# Shaping a minibinder for a bacterial DUF5615 domain

How can a small protein cover exposed aromatic rings and prolines while also satisfying the polar backbone of a neighbouring loop? That was the problem posed by this site on a bacterial DUF5615 domain-containing protein.

Target sequence: MKLLLDENLPKGLKQHFPEHEIYTVRDMGWQGKKNGELLMLMMADNFNVLITFDKNLRHQQNFAKYPIAVLVLNAWGNSMPFLEPLLPQMRETLSRSLPTGATVVSLS

Starting binder, 91 residues: SPRFRRLLRALRRIARIFRRLRRLADSERTRRDKRTLRRLFLRIAAQVVRLEREEEGDDGDDEVEVNEEAADSESDEDTEKFMRIFLARYQ

All structures and effects described here came from computational prediction and assessment of the interface, not from measurement.

Initially, binder helices 2 and 4 lay against target Trp76, Pro81, Phe82 and Pro85, while an acidic binder loop ran past target Asn78. Each mutant was made from, and compared with, the best design so far. Replacements always refer to the binder.

## 1. Glu63→Ile/Phe86→Asp

With Glu63→Ile/Phe86→Asp, the binder's predicted hold on the target loosened. Originally, the backbone of Glu63 hydrogen-bonded to target Asn78, and Phe86 rested on target Pro81. The mutant could not be placed reliably. A carboxylate is a poor partner for a proline ring, although neither replacement was tested alone.

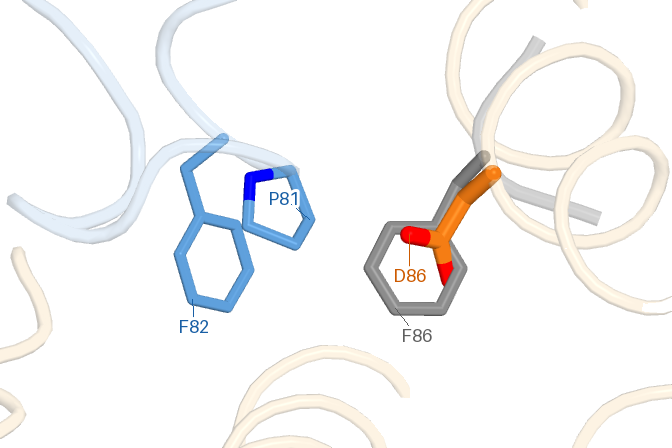
Phe86→Asp near target Pro81 and Phe82, with the old side chain gray, the new one orange and target residues blue. These views use one predicted model apiece and draw its polar contacts as dashes; a bond that most other predictions lack is treated as absent in the text.

## 2. Ala45→Met

Under Ala45→Met, the computed affinity did not move appreciably. Both side chains reached from helix 2 to target Phe82, but binder Val49 lost touch with that ring in the mutant. The longer side chain may simply have traded one contact for another.

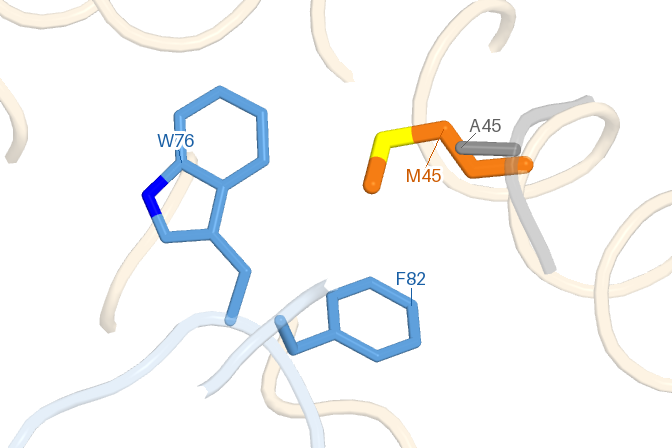
Ala45→Met beside target Trp76 and Phe82.

## 3. Phe82→Val

In terms of predicted binding, Phe82→Val made the binder superior to the starting design, and it was carried forward. In helix 4, the phenylalanine had touched target Trp76, Phe82, Pro85 and Leu107; valine reached only Trp76. Binder Glu74 gained a hydrogen bond to target Trp76, Val49 shifted from target Pro81 and Phe82 to Ser79, and Asp61 lost its bond to target Lys11. The contacts do not readily explain the gain, but the large ring may have crowded the interface.

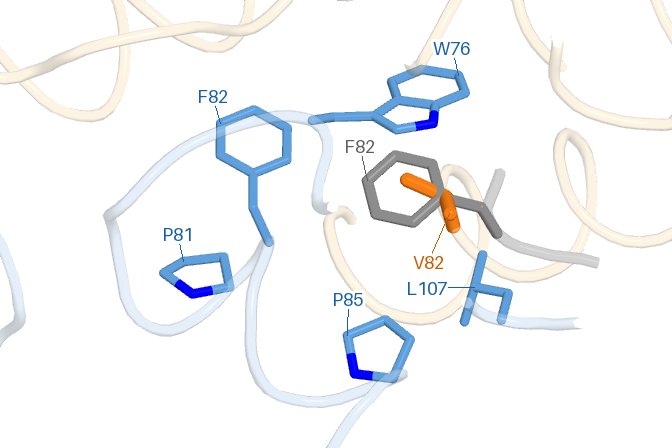
Phe82→Val among target Trp76, Pro81, Phe82, Pro85 and Leu107.

## 4. Phe4→Met

With Phe4→Met, the modelled hold on the target was essentially unchanged. Neither residue made lasting contact from this position in helix 1, so binding probably had little reason to respond.

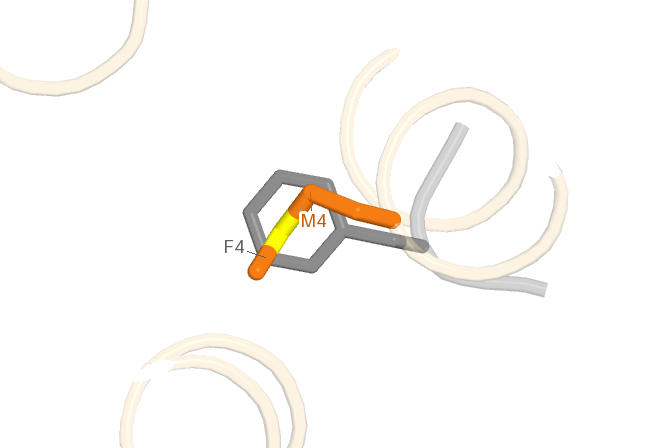
Phe4→Met, with no target residue near enough to draw.

## 5. Glu65→His/Phe86→Trp

Under Glu65→His/Phe86→Trp, the predicted affinity fell sharply. His65 preserved the loop's backbone hydrogen bonds with target Asn78 but lost glutamate's contact with target Phe53. Trp86 covered target Pro81 and Phe82, as phenylalanine had. Elsewhere, binder Val82 reached target Pro85 and Leu107, while Glu74 lost its hydrogen bond to target Trp76. Either new ring might have disturbed the fit.

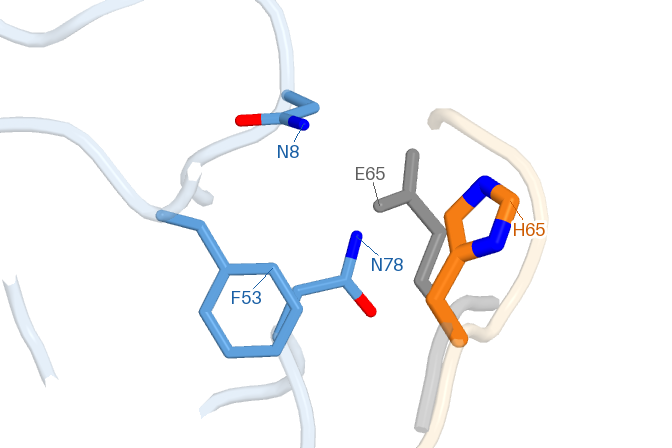
Glu65→His near target Asn8, Phe53 and Asn78.

## 6. Val66→Ile

Val66→Ile left the binder on par with the best design so far in expected binding. This loop valine only grazed target Phe53, Trp76 and Gly77, and isoleucine grazed the latter two. The extra carbon apparently found nothing useful to fill.

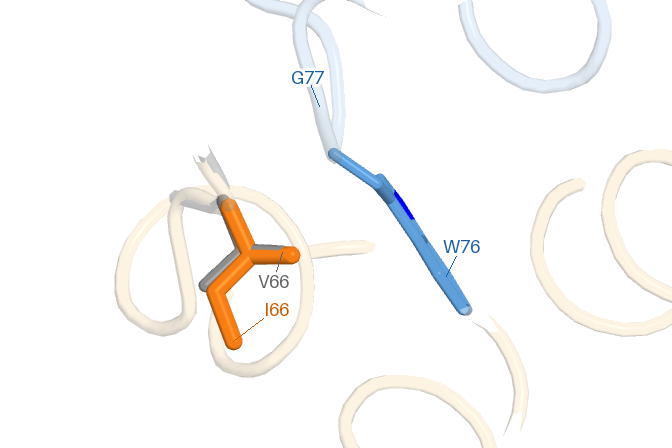
Val66→Ile beside target Trp76 and Gly77.

## 7. Leu42→Tyr/Tyr90→Arg

With Leu42→Tyr/Tyr90→Arg, the predicted hold became much looser, and no dependable bound arrangement emerged. Leu42 had nestled against target Trp76 and Phe82, while Tyr90 only brushed target Pro81. A bulky, polar-tipped tyrosine may have fitted badly against those aromatic rings, but the arginine could also have contributed.

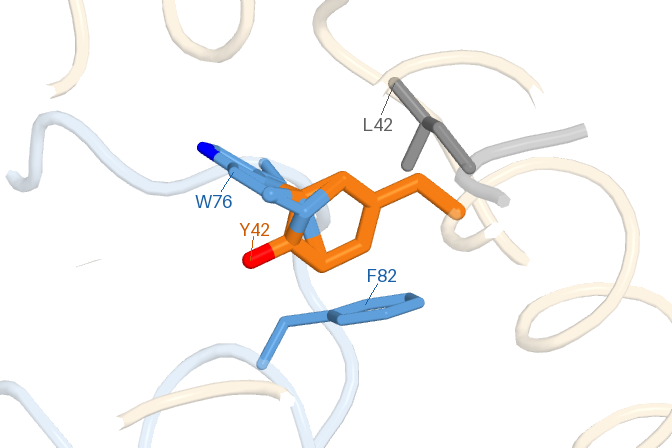
Leu42→Tyr beside target Trp76 and Phe82.

## 8. Ile85→Val/Phe86→Trp

Under Ile85→Val/Phe86→Trp, the computed affinity moved downward. The shorter valine hardly reached target Pro85, on which isoleucine had rested, while Trp86 retained target Pro81 and Phe82. Binder Asp61 and Asp62 regained polar contacts, but Glu74 lost its hydrogen bond to target Trp76, and Asp78 left target Leu107. Both mutants containing Trp86 had thus fared worse, casting suspicion on its bulk without isolating it.

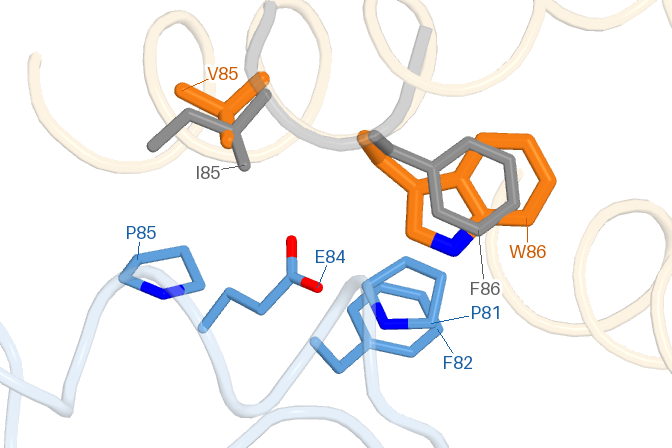
Ile85→Val/Phe86→Trp near target Pro81, Phe82, Glu84 and Pro85.

## 9. Asp62→Pro

For predicted binding, Asp62→Pro outdid the best design so far and was retained alongside Val82. Aspartate had merely skimmed target Glu7, Leu9 and Pro10, whereas proline settled against target Asn8 and Leu9. Binder Asp59 and Asp61 also gained hydrogen bonds to target Lys11. Removing a negative charge near target Glu7 may have helped, as might stiffening the loop.

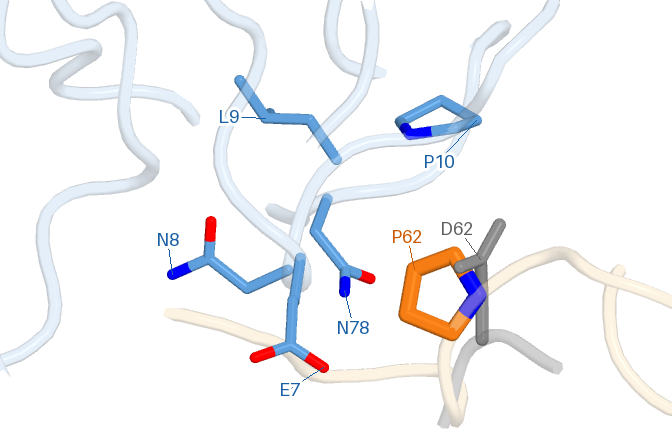
Asp62→Pro near target Glu7, Asn8, Leu9, Pro10 and Asn78.

## 10. Pro62→Ser/Asp78→Lys

With Pro62→Ser/Asp78→Lys, the modelled hold stayed about the same. Serine touched target Asn8 and Leu9 more lightly than proline had. In helix 4, lysine exchanged aspartate's hydrogen bond to target Ser108 for one to the backbone of target Leu107. Binder Glu69 also formed a salt bridge with target Lys55. Either gains offset losses, or an uncharged residue at binder position 62 was sufficient.

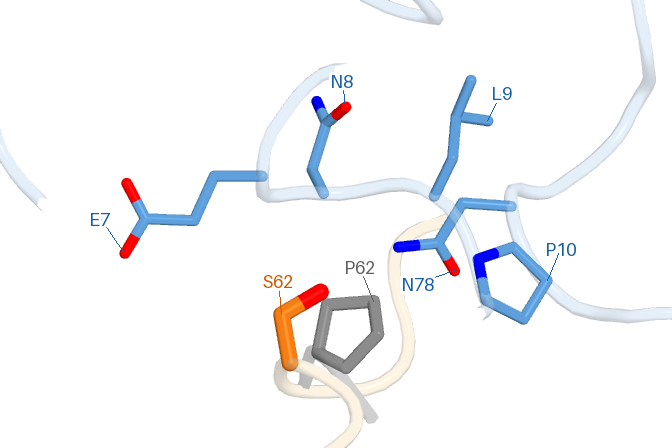
Pro62→Ser near target Glu7, Asn8, Leu9, Pro10 and Asn78.

## 11. Leu42→Val/Glu74→Leu

Under Leu42→Val/Glu74→Leu, the expected affinity held steady. Val42 kept target Trp76 but no longer reached target Phe82. Leu74 still lay against target Trp76 and Leu107, without glutamate's hydrogen bond, and binder Asp78 lost its contacts. New ones may have compensated: binder Phe41, Val49 and Asn67 engaged target Trp76, Pro81 and Asn74, respectively.

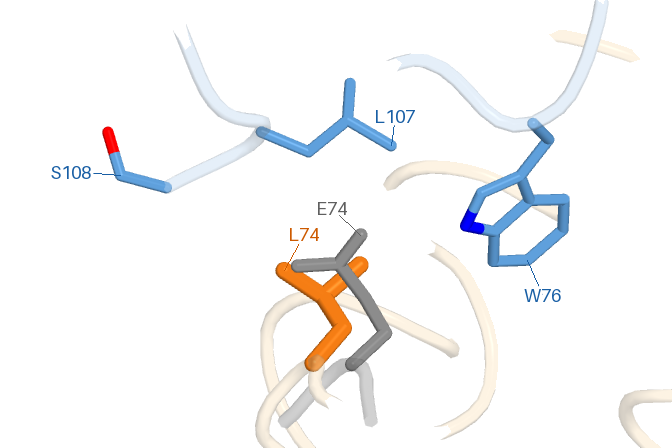
Glu74→Leu near target Trp76, Leu107 and Ser108.

## 12. Asp61→Glu

In modelled binding, Asp61→Glu was comparable to the best design so far. The longer acid stayed on target Pro10, but the hydrogen bonds from binder positions 59 and 61 to target Lys11 disappeared. Added packing, including binder Arg38 on target Trp76, perhaps balanced the loss.

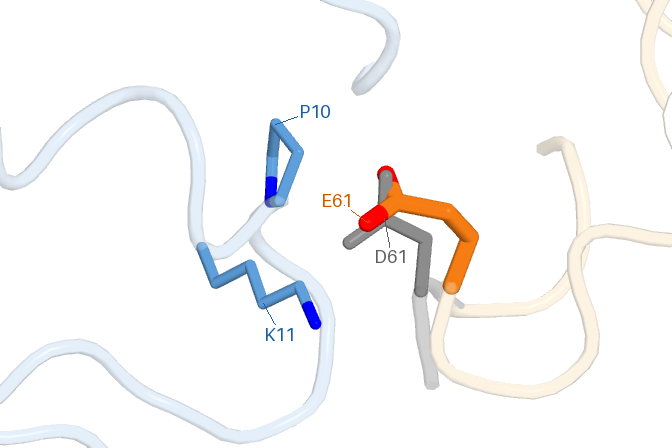
Asp61→Glu beside target Pro10 and Lys11.

## 13. Glu63→Phe

With Glu63→Phe, the predicted hold did not noticeably change. Both residues bonded to target Asn78 through their backbone, which probably explained the indifference to the side chain. This tolerance also made Asp86 the likelier cause of the first mutant's decline.

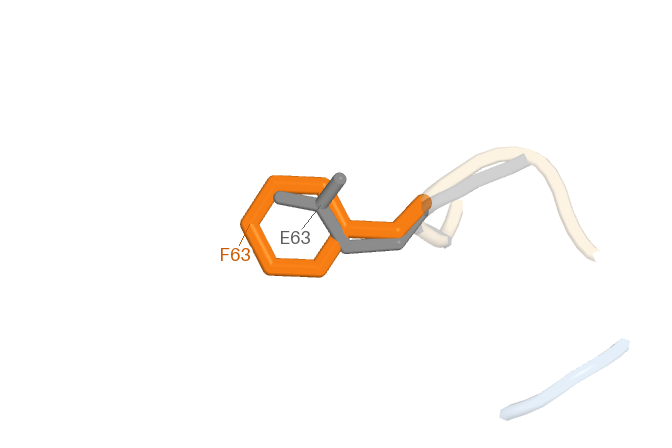
Glu63→Phe, with no target residue close enough to be shown.

## 14. Glu65→Leu

Under Glu65→Leu, the computed affinity remained level. In the best design so far, Glu65 formed a salt bridge with target Lys55. Leucine gave this up and lay against target Asn8 and Phe53, keeping the backbone bonds with target Asn78. Binder Arg89 also lost its salt bridge with target Glu84. Packing apparently made up for the lost charge pairing.

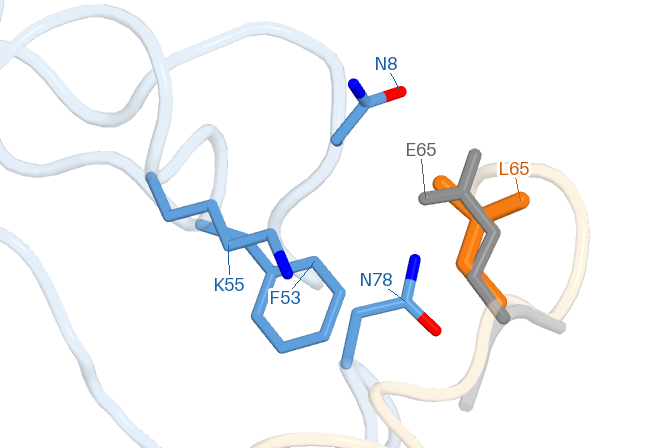
Glu65→Leu among target Asn8, Phe53, Lys55 and Asn78.

## 15. Phe86→Met

Phe86→Met was predicted to match the best design so far in binding. Methionine covered target Pro81 and Phe82 as phenylalanine had, and binder Val82 reached target Pro85. A flexible nonpolar chain seemed to serve here as well as a ring.

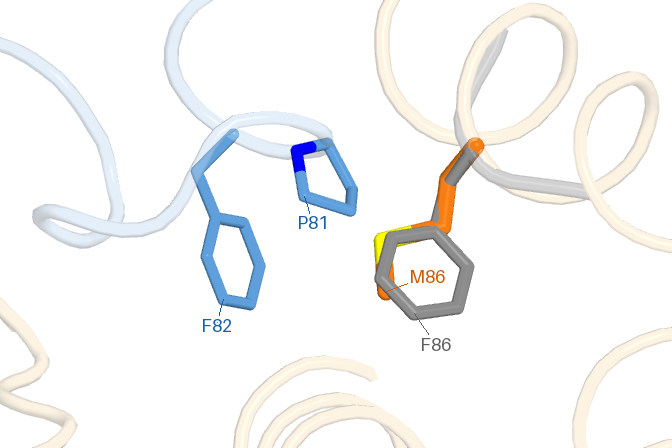
Phe86→Met against target Pro81 and Phe82.

## 16. Glu65→Gln/Arg89→Tyr

With Glu65→Gln/Arg89→Tyr, the predicted hold tightened, and both replacements were kept. Gln65 retained the backbone bonds with target Asn78 and touched target Phe53, while the salt bridge to target Lys55 passed to binder Glu69. In helix 4, Tyr89 gave up arginine's salt bridge with target Glu84 but spread across target Met80, Pro81 and Glu84. Binder Tyr90 also settled on target Pro81. Broader coverage of this largely nonpolar patch plausibly helped, though neither replacement was isolated.

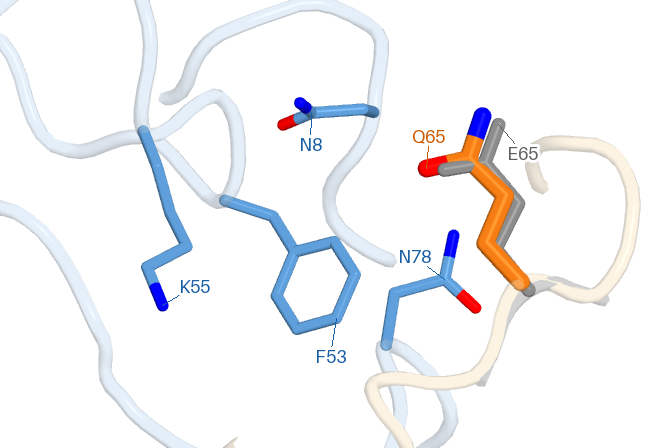
Glu65→Gln among target Asn8, Phe53, Lys55 and Asn78.

## What this target wants from a binder

The best design overall carried Asp62→Pro/Glu65→Gln/Phe82→Val/Arg89→Tyr. It had a confidently modelled interface and was predicted to bind far better than the starting design.

Final binder: SPRFRRLLRALRRIARIFRRLRRLADSERTRRDKRTLRRLFLRIAAQVVRLEREEEGDDGDPEVQVNEEAADSESDEDTEKVMRIFLAYYQ

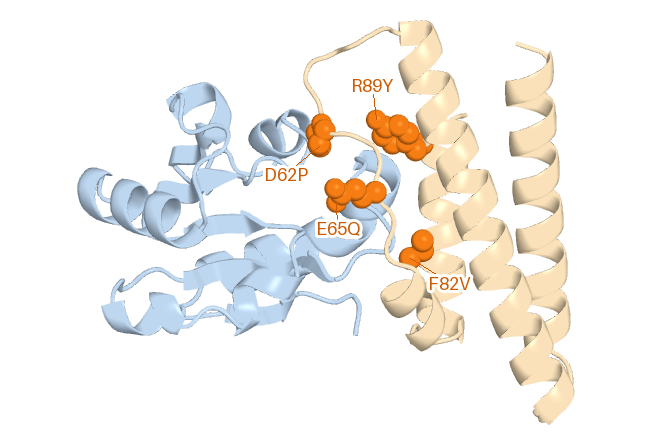
The final complex, with the target pale blue, the binder pale orange and side chains differing from the start as orange spheres.

The predictions favored well-fitted nonpolar contact over sheer bulk. Around target Trp76 and Phe82, that meant an aliphatic residue at binder position 42 and valine rather than phenylalanine at 82, supported by Ala45, Ala70, Ala71 and Thr79. Along target Met80 to Pro85, they favored binder Ile85, phenylalanine or methionine at 86, and tyrosines at 89 and 90.

In the binder's loop, the favored designs kept backbone hydrogen bonds from positions 63 and 65 to target Asn78, and from 67 to target Trp76. Position 62 did well with proline, 63 accepted acidic or aromatic side chains, and 65 accepted glutamate, leucine or glutamine. Individual salt bridges appeared replaceable.

The predictions disfavored mutants with aspartate or tryptophan at binder position 86, or tyrosine at 42. His65, Val85 and Arg90 also appeared only in poorer mutants. Because all of these came in pairs, each remains a suspect rather than an established cause.